# Exploring a minibinder for a Chloroflexota nucleoside phosphorylase domain

The starting design was a helical minibinder of 82 residues, set against a nucleoside phosphorylase domain-containing protein from Chloroflexota. All structures and binding outcomes described here were computed, not measured.

Target sequence: MKNIVVLISANSEWRAVKEILSGHAPQIVSTPVGESFNLQLASFDLVFLHGGWGKISAAATAQYAIDHFRADLLVNLGTCGGLDGRIETGAVLLVERTLVYDIIEQMGDPQAALEHYSAKLDLSWLDGLPLPAGVQRGLMVSADRDILREDVPMLIERFDAVAGDWESGAIAWVANRNSVRCLILRGVTDIVSPDGGEAYGNIDLFHQRTKTVMGNLIEMLPQFLSHSALAP

Starting binder: DKKLDPESKEQLLRILAHAESGEPLSSEEIEEALRIIHNAGPSISALLELADEIEDPNARKALEDVITEYMQFLAMSGGRSR

Co-folded model of the target and the binder:
């Protein structure tokens, strides 16, 4: 069982991945959810699949990867915003748990609604892996909106959150629902704090950080894949 | 509803014209288009109206793709500088 699908959500992340891997001359094809190509990295045959940003696109893409590519492992590589005091710019979060914090149940049990769309990823297949420098484990929170600076204390205090993005909660949830292994690695491009976040007065800085994160994640991915040998 | 100033609009349209051949814009061209848009600060609705005005379907598609990536940039970085 060695069908590994690498999901990339945002357009800037996908463009960076294509640039980084251009020397492999991947043959890009279209799918209903986005572009795809096959590529051998180290000794692993990988499918790279672009699905789009946000929970709706990410959930559809994850399910498509499971059904169409018969994924035995879903990998997601991308960027995230780090929560002030929990993680630093340039660090990588190995996502252990996800929570979708824009699920707001007002009529029933709000905690049960949050739990329904929360996920704990089984990472026991990585037991004993010495994590690469700058990688830490933790909770990623996801929503189809910006991380509001005023929500940062609540996200930390209530959920023990480390970082936030738009897709991880959907990807993890779909993977668990289908009993498919999932590896989510997100690199921190910026920090969000109650006083605000880092300024992107120049969009070029955002693109530079995105390219750096995606390159780092692609470089470290084989370490994770080879640790368990992904053998049964 | 802020519209693009005429100089920024002209610069953006010149980049988009490169797509009229049917070849995708290069990564550098996409990033330059995004920089022009970000520096000018138009509303998303103004950009969508501009896309509707473009006759060449390849150039229109190129702008629509640039708008999509710009929306994602704003979403991923929104609130951090505001």

The binder presented its second and fourth helices to the target. On helix 2, Ser27, Ile30 and Glu31 gathered around target Arg15, while Leu34 and His38 lay against target His207 and Ile203, respectively. On helix 4, Glu69 and Gln72 met the target around Asn11, and Phe73, Ala75 and Met76 rested on a largely aromatic surface that included target Trp166, Tyr200 and Phe206.

Each design below was compared with its parent, the best design up to that point.

## Ser27Thr + Met76Ser

Ser27Thr + Met76Ser was predicted to be severely damaging. In the parent, Ser27 hydrogen-bonded to target Arg15 and Glu19, and Met76 leaned on target Phe206. Threonine keeps a hydroxyl but adds a branch, while serine lacks methionine's long nonpolar reach. The model could not place this binder reliably, and either change may have been responsible.

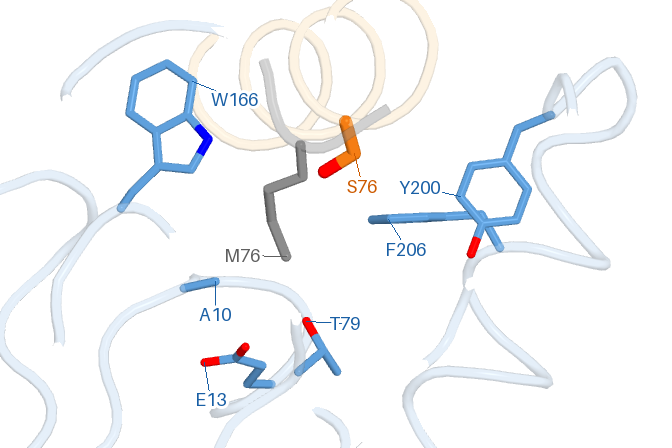
Met76Ser near target Trp166, Tyr200 and Phe206, with the old side chain gray, the new one orange and target residues blue. Dashes in these pictures mark polar contacts in a single prediction; the text counts only contacts that most of the models share.

## Glu31Asn + Leu34Phe

Predicted binding was greatly reduced by Glu31Asn + Leu34Phe. Glu31 had formed salt bridges with target Arg15 and Lys211, and Leu34 had rested against target His207. No dependable binding arrangement emerged. Asparagine cannot supply the negative charge, and phenylalanine may have crowded the neighboring helical turn.

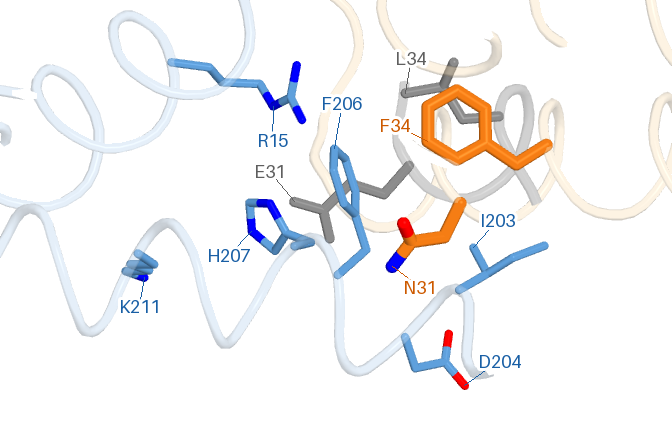
Glu31Asn + Leu34Phe beside target Arg15, Ile203, His207 and Lys211.

## Lys9Arg + Ala46Ser

With Lys9Arg + Ala46Ser, the binder was predicted to bind more tightly. Neither position, on helices 1 and 3 respectively, touched the target consistently before or after, so the contacts did not explain the gain. Both changes were carried forward.

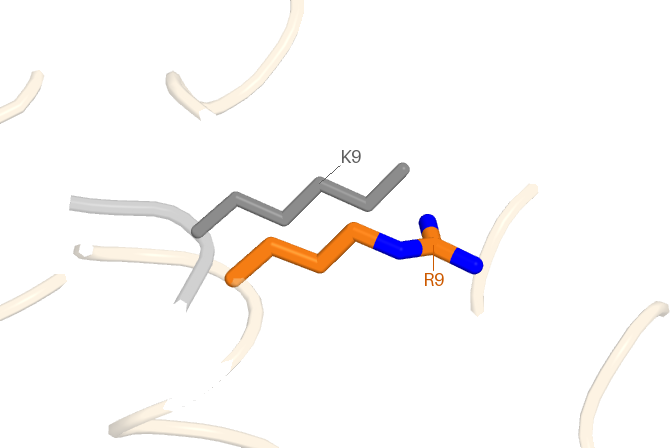
Lys9Arg, with no target residue close enough to be drawn.

## Glu69Asp + Arg80Lys

Glu69Asp + Arg80Lys was predicted to be highly deleterious. Glu69 had lain against target Asn11 and Ser12 while forming a salt bridge with target Arg15, and Arg80, in the binder's tail, had touched target Val192. Both charges were preserved, yet the binder's position became uncertain. Aspartate is one carbon shorter than glutamate and may have been unable to reach the same partners.

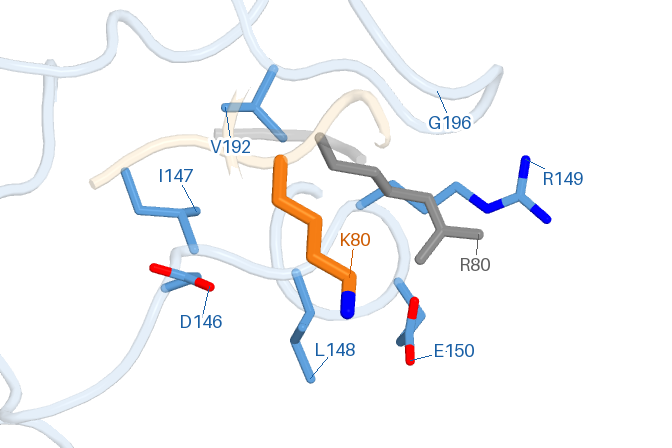
Arg80Lys near target Asp146, Arg149, Glu150 and Val192.

## Leu34Ser + Gln72Glu

Leu34Ser + Gln72Glu was predicted to be advantageous. Gln72 had contacted target Ala10, Asn11 and Trp53, with hydrogen bonds to Asn11. Glu72 left Trp53 but hydrogen-bonded to the backbone of both Asn11 and Ser12, and to the Ser12 side chain. A carboxylate is well suited to accepting bonds from backbone amides and hydroxyls, which may account for the improvement.

Ser34 only grazed target Ile203 and His207, where leucine had sat against the histidine. Elsewhere, binder Thr68 and Tyr70 gained contact with target Asn11 and Ile203, respectively, and binder Ser27 stopped packing against target Arg15. The pair was kept, with its separate contributions unresolved.

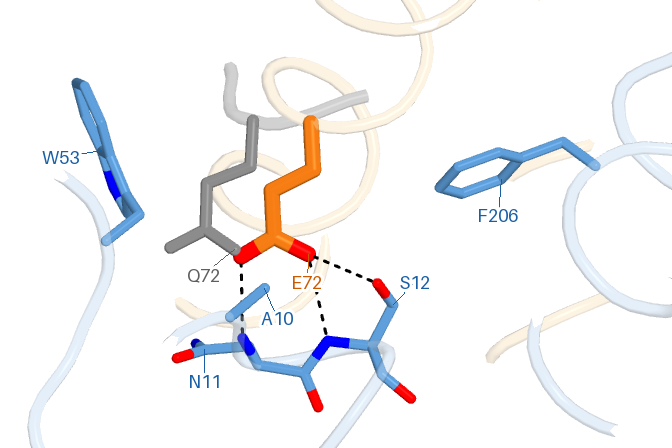
Gln72Glu among target Ala10, Asn11, Ser12 and Trp53.

## Glu69Arg + Ser81Ile

The Glu69Arg + Ser81Ile design was far less likely to bind, by the model, and had no reliable placement. Reversing the charge at position 69 would turn the salt bridge with target Arg15 into a repulsion. That seemed a likelier cause than the change to Ser81, which had merely brushed target Arg149.

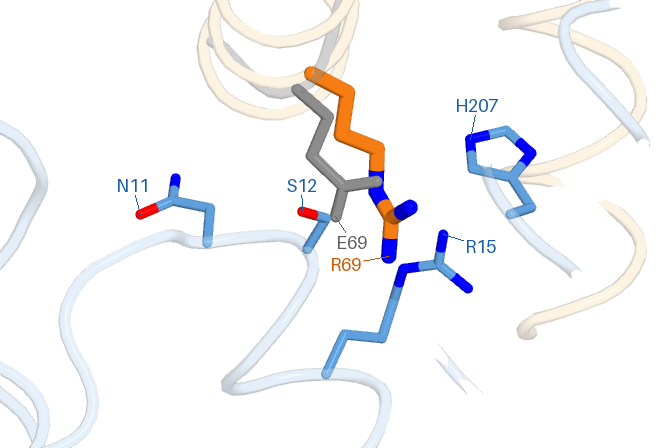
Glu69Arg laid onto the parent's pose, near target Asn11, Ser12, Arg15 and His207.

## Phe73Trp + Ala75Val

Phe73Trp + Ala75Val was predicted to bind more weakly. Like phenylalanine, Trp73 contacted target Ile203 and Phe206, but it exchanged target Tyr200 for Gly201 and Asn202. Val75 settled against target Trp53 and Trp166, whereas alanine had only skimmed Asp146 and Trp166. Binder Glu72 also reached target Trp53. The added contact brought no net benefit, perhaps because the larger side chains fitted less well.

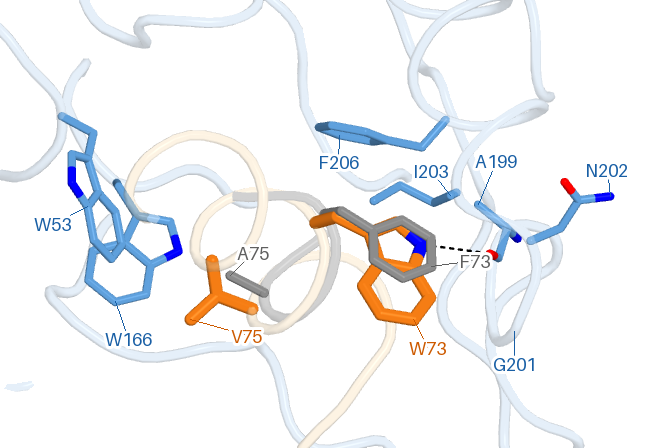
Phe73Trp + Ala75Val with target Trp53, Trp166, Asn202, Ile203 and Phe206.

## His38Asp + Arg80Glu

Predicted binding improved with His38Asp + Arg80Glu. In the parent, His38 touched target Ile203 and hydrogen-bonded to the backbone of target Gly201. Asp38 kept the contact and moved the hydrogen bond to the backbone of Ile203. Aspartate often pairs with exposed amides near the start of a helix, a plausible advantage here.

Glu80 had no lasting target contact, giving up arginine's salt bridge with target Asp190 and its contact with Val192, so these were evidently dispensable in this combination. Binder Glu69 gained a hydrogen bond to target His207, while binder Tyr70 eased away from target Ile203. This design became the parent.

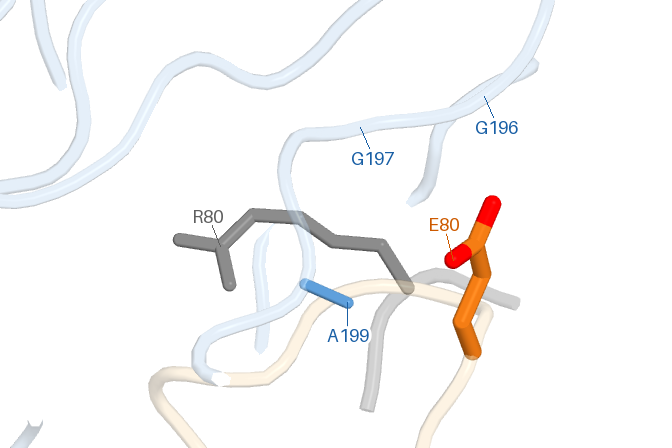
Arg80Glu near target Gly196, Gly197 and Ala199, with the old binder laid onto the new pose.

## Ala17Ser + Ile30Thr

Ala17Ser + Ile30Thr was predicted to be neutral. Position 17 stayed clear of the target, and Thr30 lay against target Arg15 as isoleucine had, suggesting that a smaller, more polar side chain could serve there. The parent was retained.

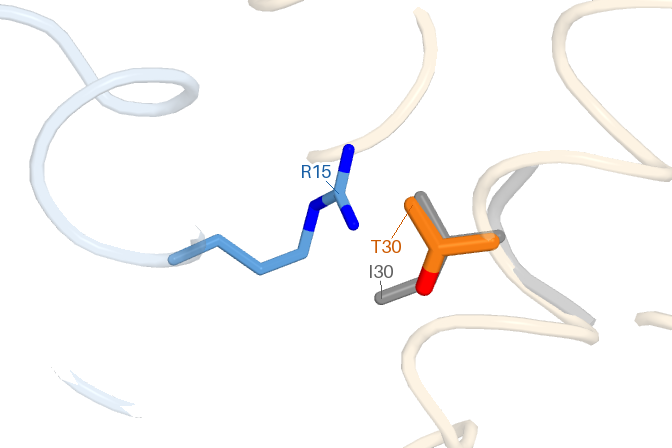
Ile30Thr beside target Arg15.

## Glu31Ala + Glu69Gln

For Glu31Ala + Glu69Gln, the model predicted much weaker binding and found no convincing complex. Both glutamates had formed salt bridges with target Arg15, and both had contacted target His207. Glutamine kept the length at position 69, but neither replacement was charged, so the arginine probably lost both acidic partners at once.

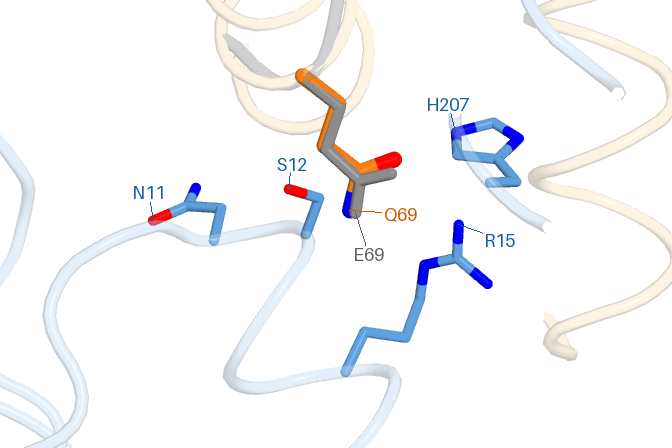
Glu69Gln laid onto the parent's pose, with target Asn11, Ser12, Arg15 and His207.

## Glu72Gln + Phe73Lys

Glu72Gln + Phe73Lys was predicted to be very damaging, leaving the binding arrangement undefined. Glu72 had hydrogen-bonded to target Asn11 and Ser12, and Phe73 had nestled among target Tyr200, Asn202, Ile203 and Phe206. Because glutamine at position 72 had been compatible with a modelled complex earlier, suspicion fell mainly on lysine, a charged residue facing a largely hydrophobic patch.

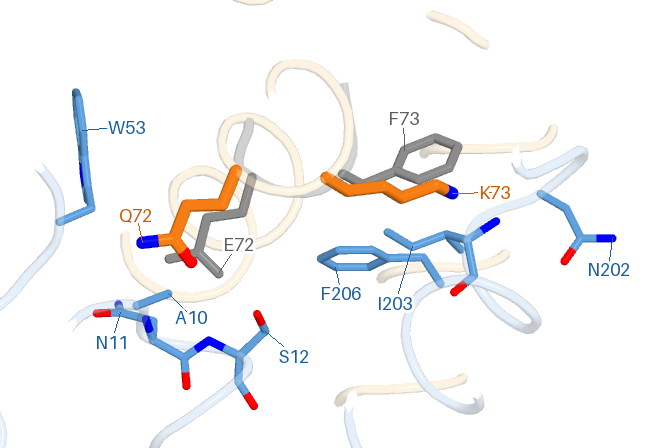
Glu72Gln + Phe73Lys laid onto the parent's pose, near target Asn11, Ser12, Ile203 and Phe206.

## Tyr70Glu + Phe73Tyr

Predicted binding fell sharply with Tyr70Glu + Phe73Tyr, and the binder could not be positioned with confidence. Tyr70 had made only glancing contact with target Ile203. Glutamate put a charge there, while Tyr73 added a hydroxyl to the ring that had sat by target Tyr200 and Phe206. Either added polarity might have been unwelcome on this surface.

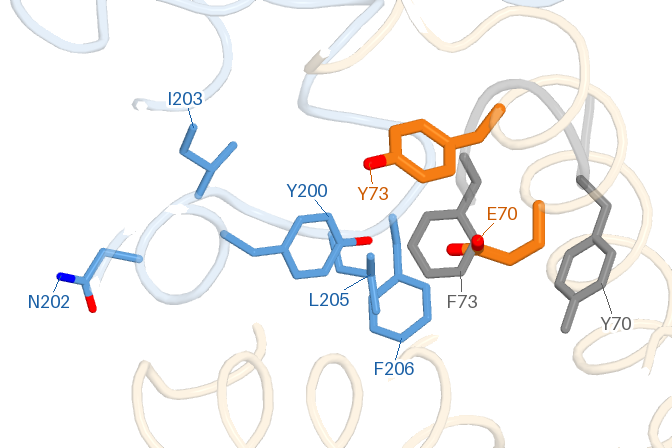
Tyr70Glu + Phe73Tyr near target Tyr200, Asn202, Ile203 and Phe206.

## Glu31Gln + Ser34Asn

Glu31Gln + Ser34Asn was predicted to be strongly deleterious. Gln31 still touched target His207 but lost glutamate's packing and salt bridge with target Arg15. Asn34 contacted target His207 as well as serine's partner, Ile203. The binder shifted, and its Asp38 lost both the contact and the backbone hydrogen bond with target Ile203. The missing charge or the extra bulk may have unseated helix 2.

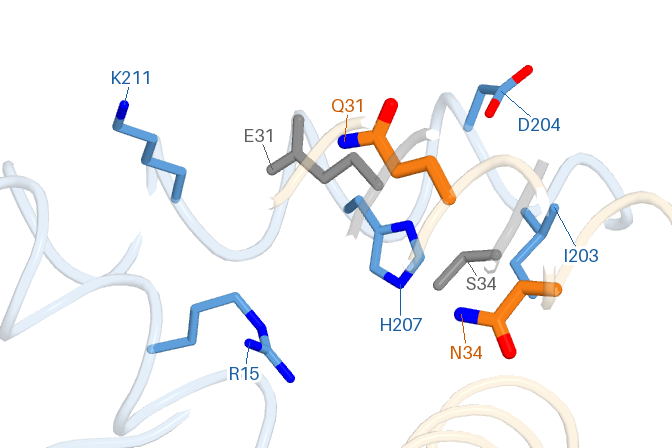
Glu31Gln + Ser34Asn facing target Arg15, Ile203, Asp204 and His207.

## Ile30Val + Met71Leu

Ile30Val + Met71Leu made the binder much less likely to bind, by the model, with no trustworthy placement. Ile30 had rested on target Arg15, and Met71 had no regular target partner. The contacts offered little explanation, since threonine, about the size of valine, had been tolerated at position 30. An effect of Leu71 on the binder's own packing was possible but untested.

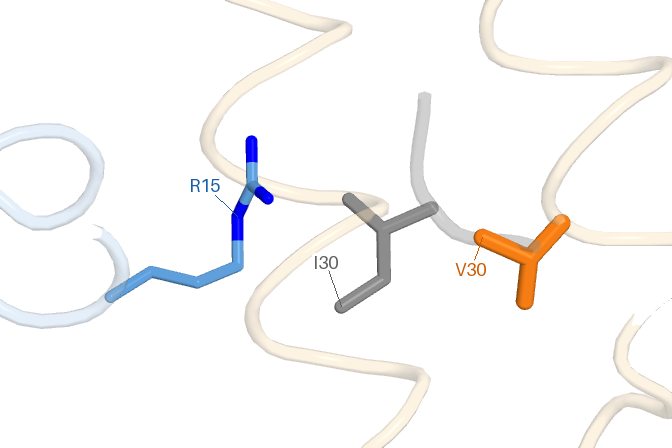
Ile30Val laid onto the parent's pose, beside target Arg15.

## Glu31Ile + Phe73Tyr

Predicted binding was reduced by Glu31Ile + Phe73Tyr. Ile31 kept contact with target His207 but lost target Arg15, and Tyr73 kept target Asn202, Ile203 and Phe206 but lost Tyr200. The hydrogen bonds from binder Asp38 to target Ile203 and from binder Glu69 to target His207 also disappeared.

Binder Ser27 gained a hydrogen bond to target Glu19, and binder Tyr70 and Met71 met target Ile203 and Trp53, respectively, but these gains apparently did not compensate. The milder setback here suggested that Tyr73 alone did not explain the large loss with Tyr70Glu + Phe73Tyr.

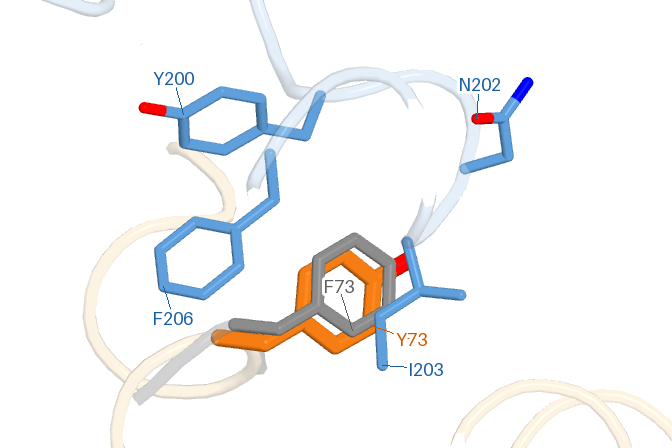
Phe73Tyr among target Tyr200, Asn202, Ile203 and Phe206.

## The best design

The best design carried Lys9Arg + Leu34Ser + His38Asp + Ala46Ser + Gln72Glu + Arg80Glu. It was predicted to bind far more tightly than the start, through a confidently modelled interface.

Final binder: DKKLDPESREQLLRILAHAESGEPLSSEEIEEASRIIDNAGPSISSLLELADEIEDPNARKALEDVITEYMEFLAMSGGESR

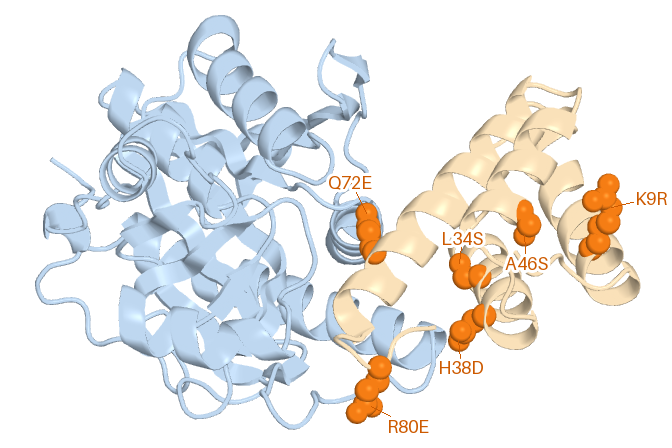
The final complex, with the target pale blue, the binder pale orange and side chains that differ from the start shown as orange spheres.

## What this target wants

The predictions favored glutamates at binder positions 31 and 69, both paired with target Arg15 and touching target His207. Every design that replaced either fared worse, although each carried a second change. Binder Ser27 and Ile30 completed the surroundings of that arginine.

They also favored carboxylates facing the target's backbone: Glu72 at target Asn11 and Ser12, and Asp38 at target Ile203. A small serine suited binder position 34, next to Arg35, which formed a salt bridge with target Asp204. The modelled hydrophobic contact centered on binder Phe73 and Met76, against target Tyr200 and Phe206, with Phe73 also covering target Ile203.

Within the limits of paired changes, the predictions argued against removing the charge at binder position 31 or 69, shortening Glu69, enlarging Ser34, trimming Met76 to serine, or replacing Phe73 with a larger or more polar side chain.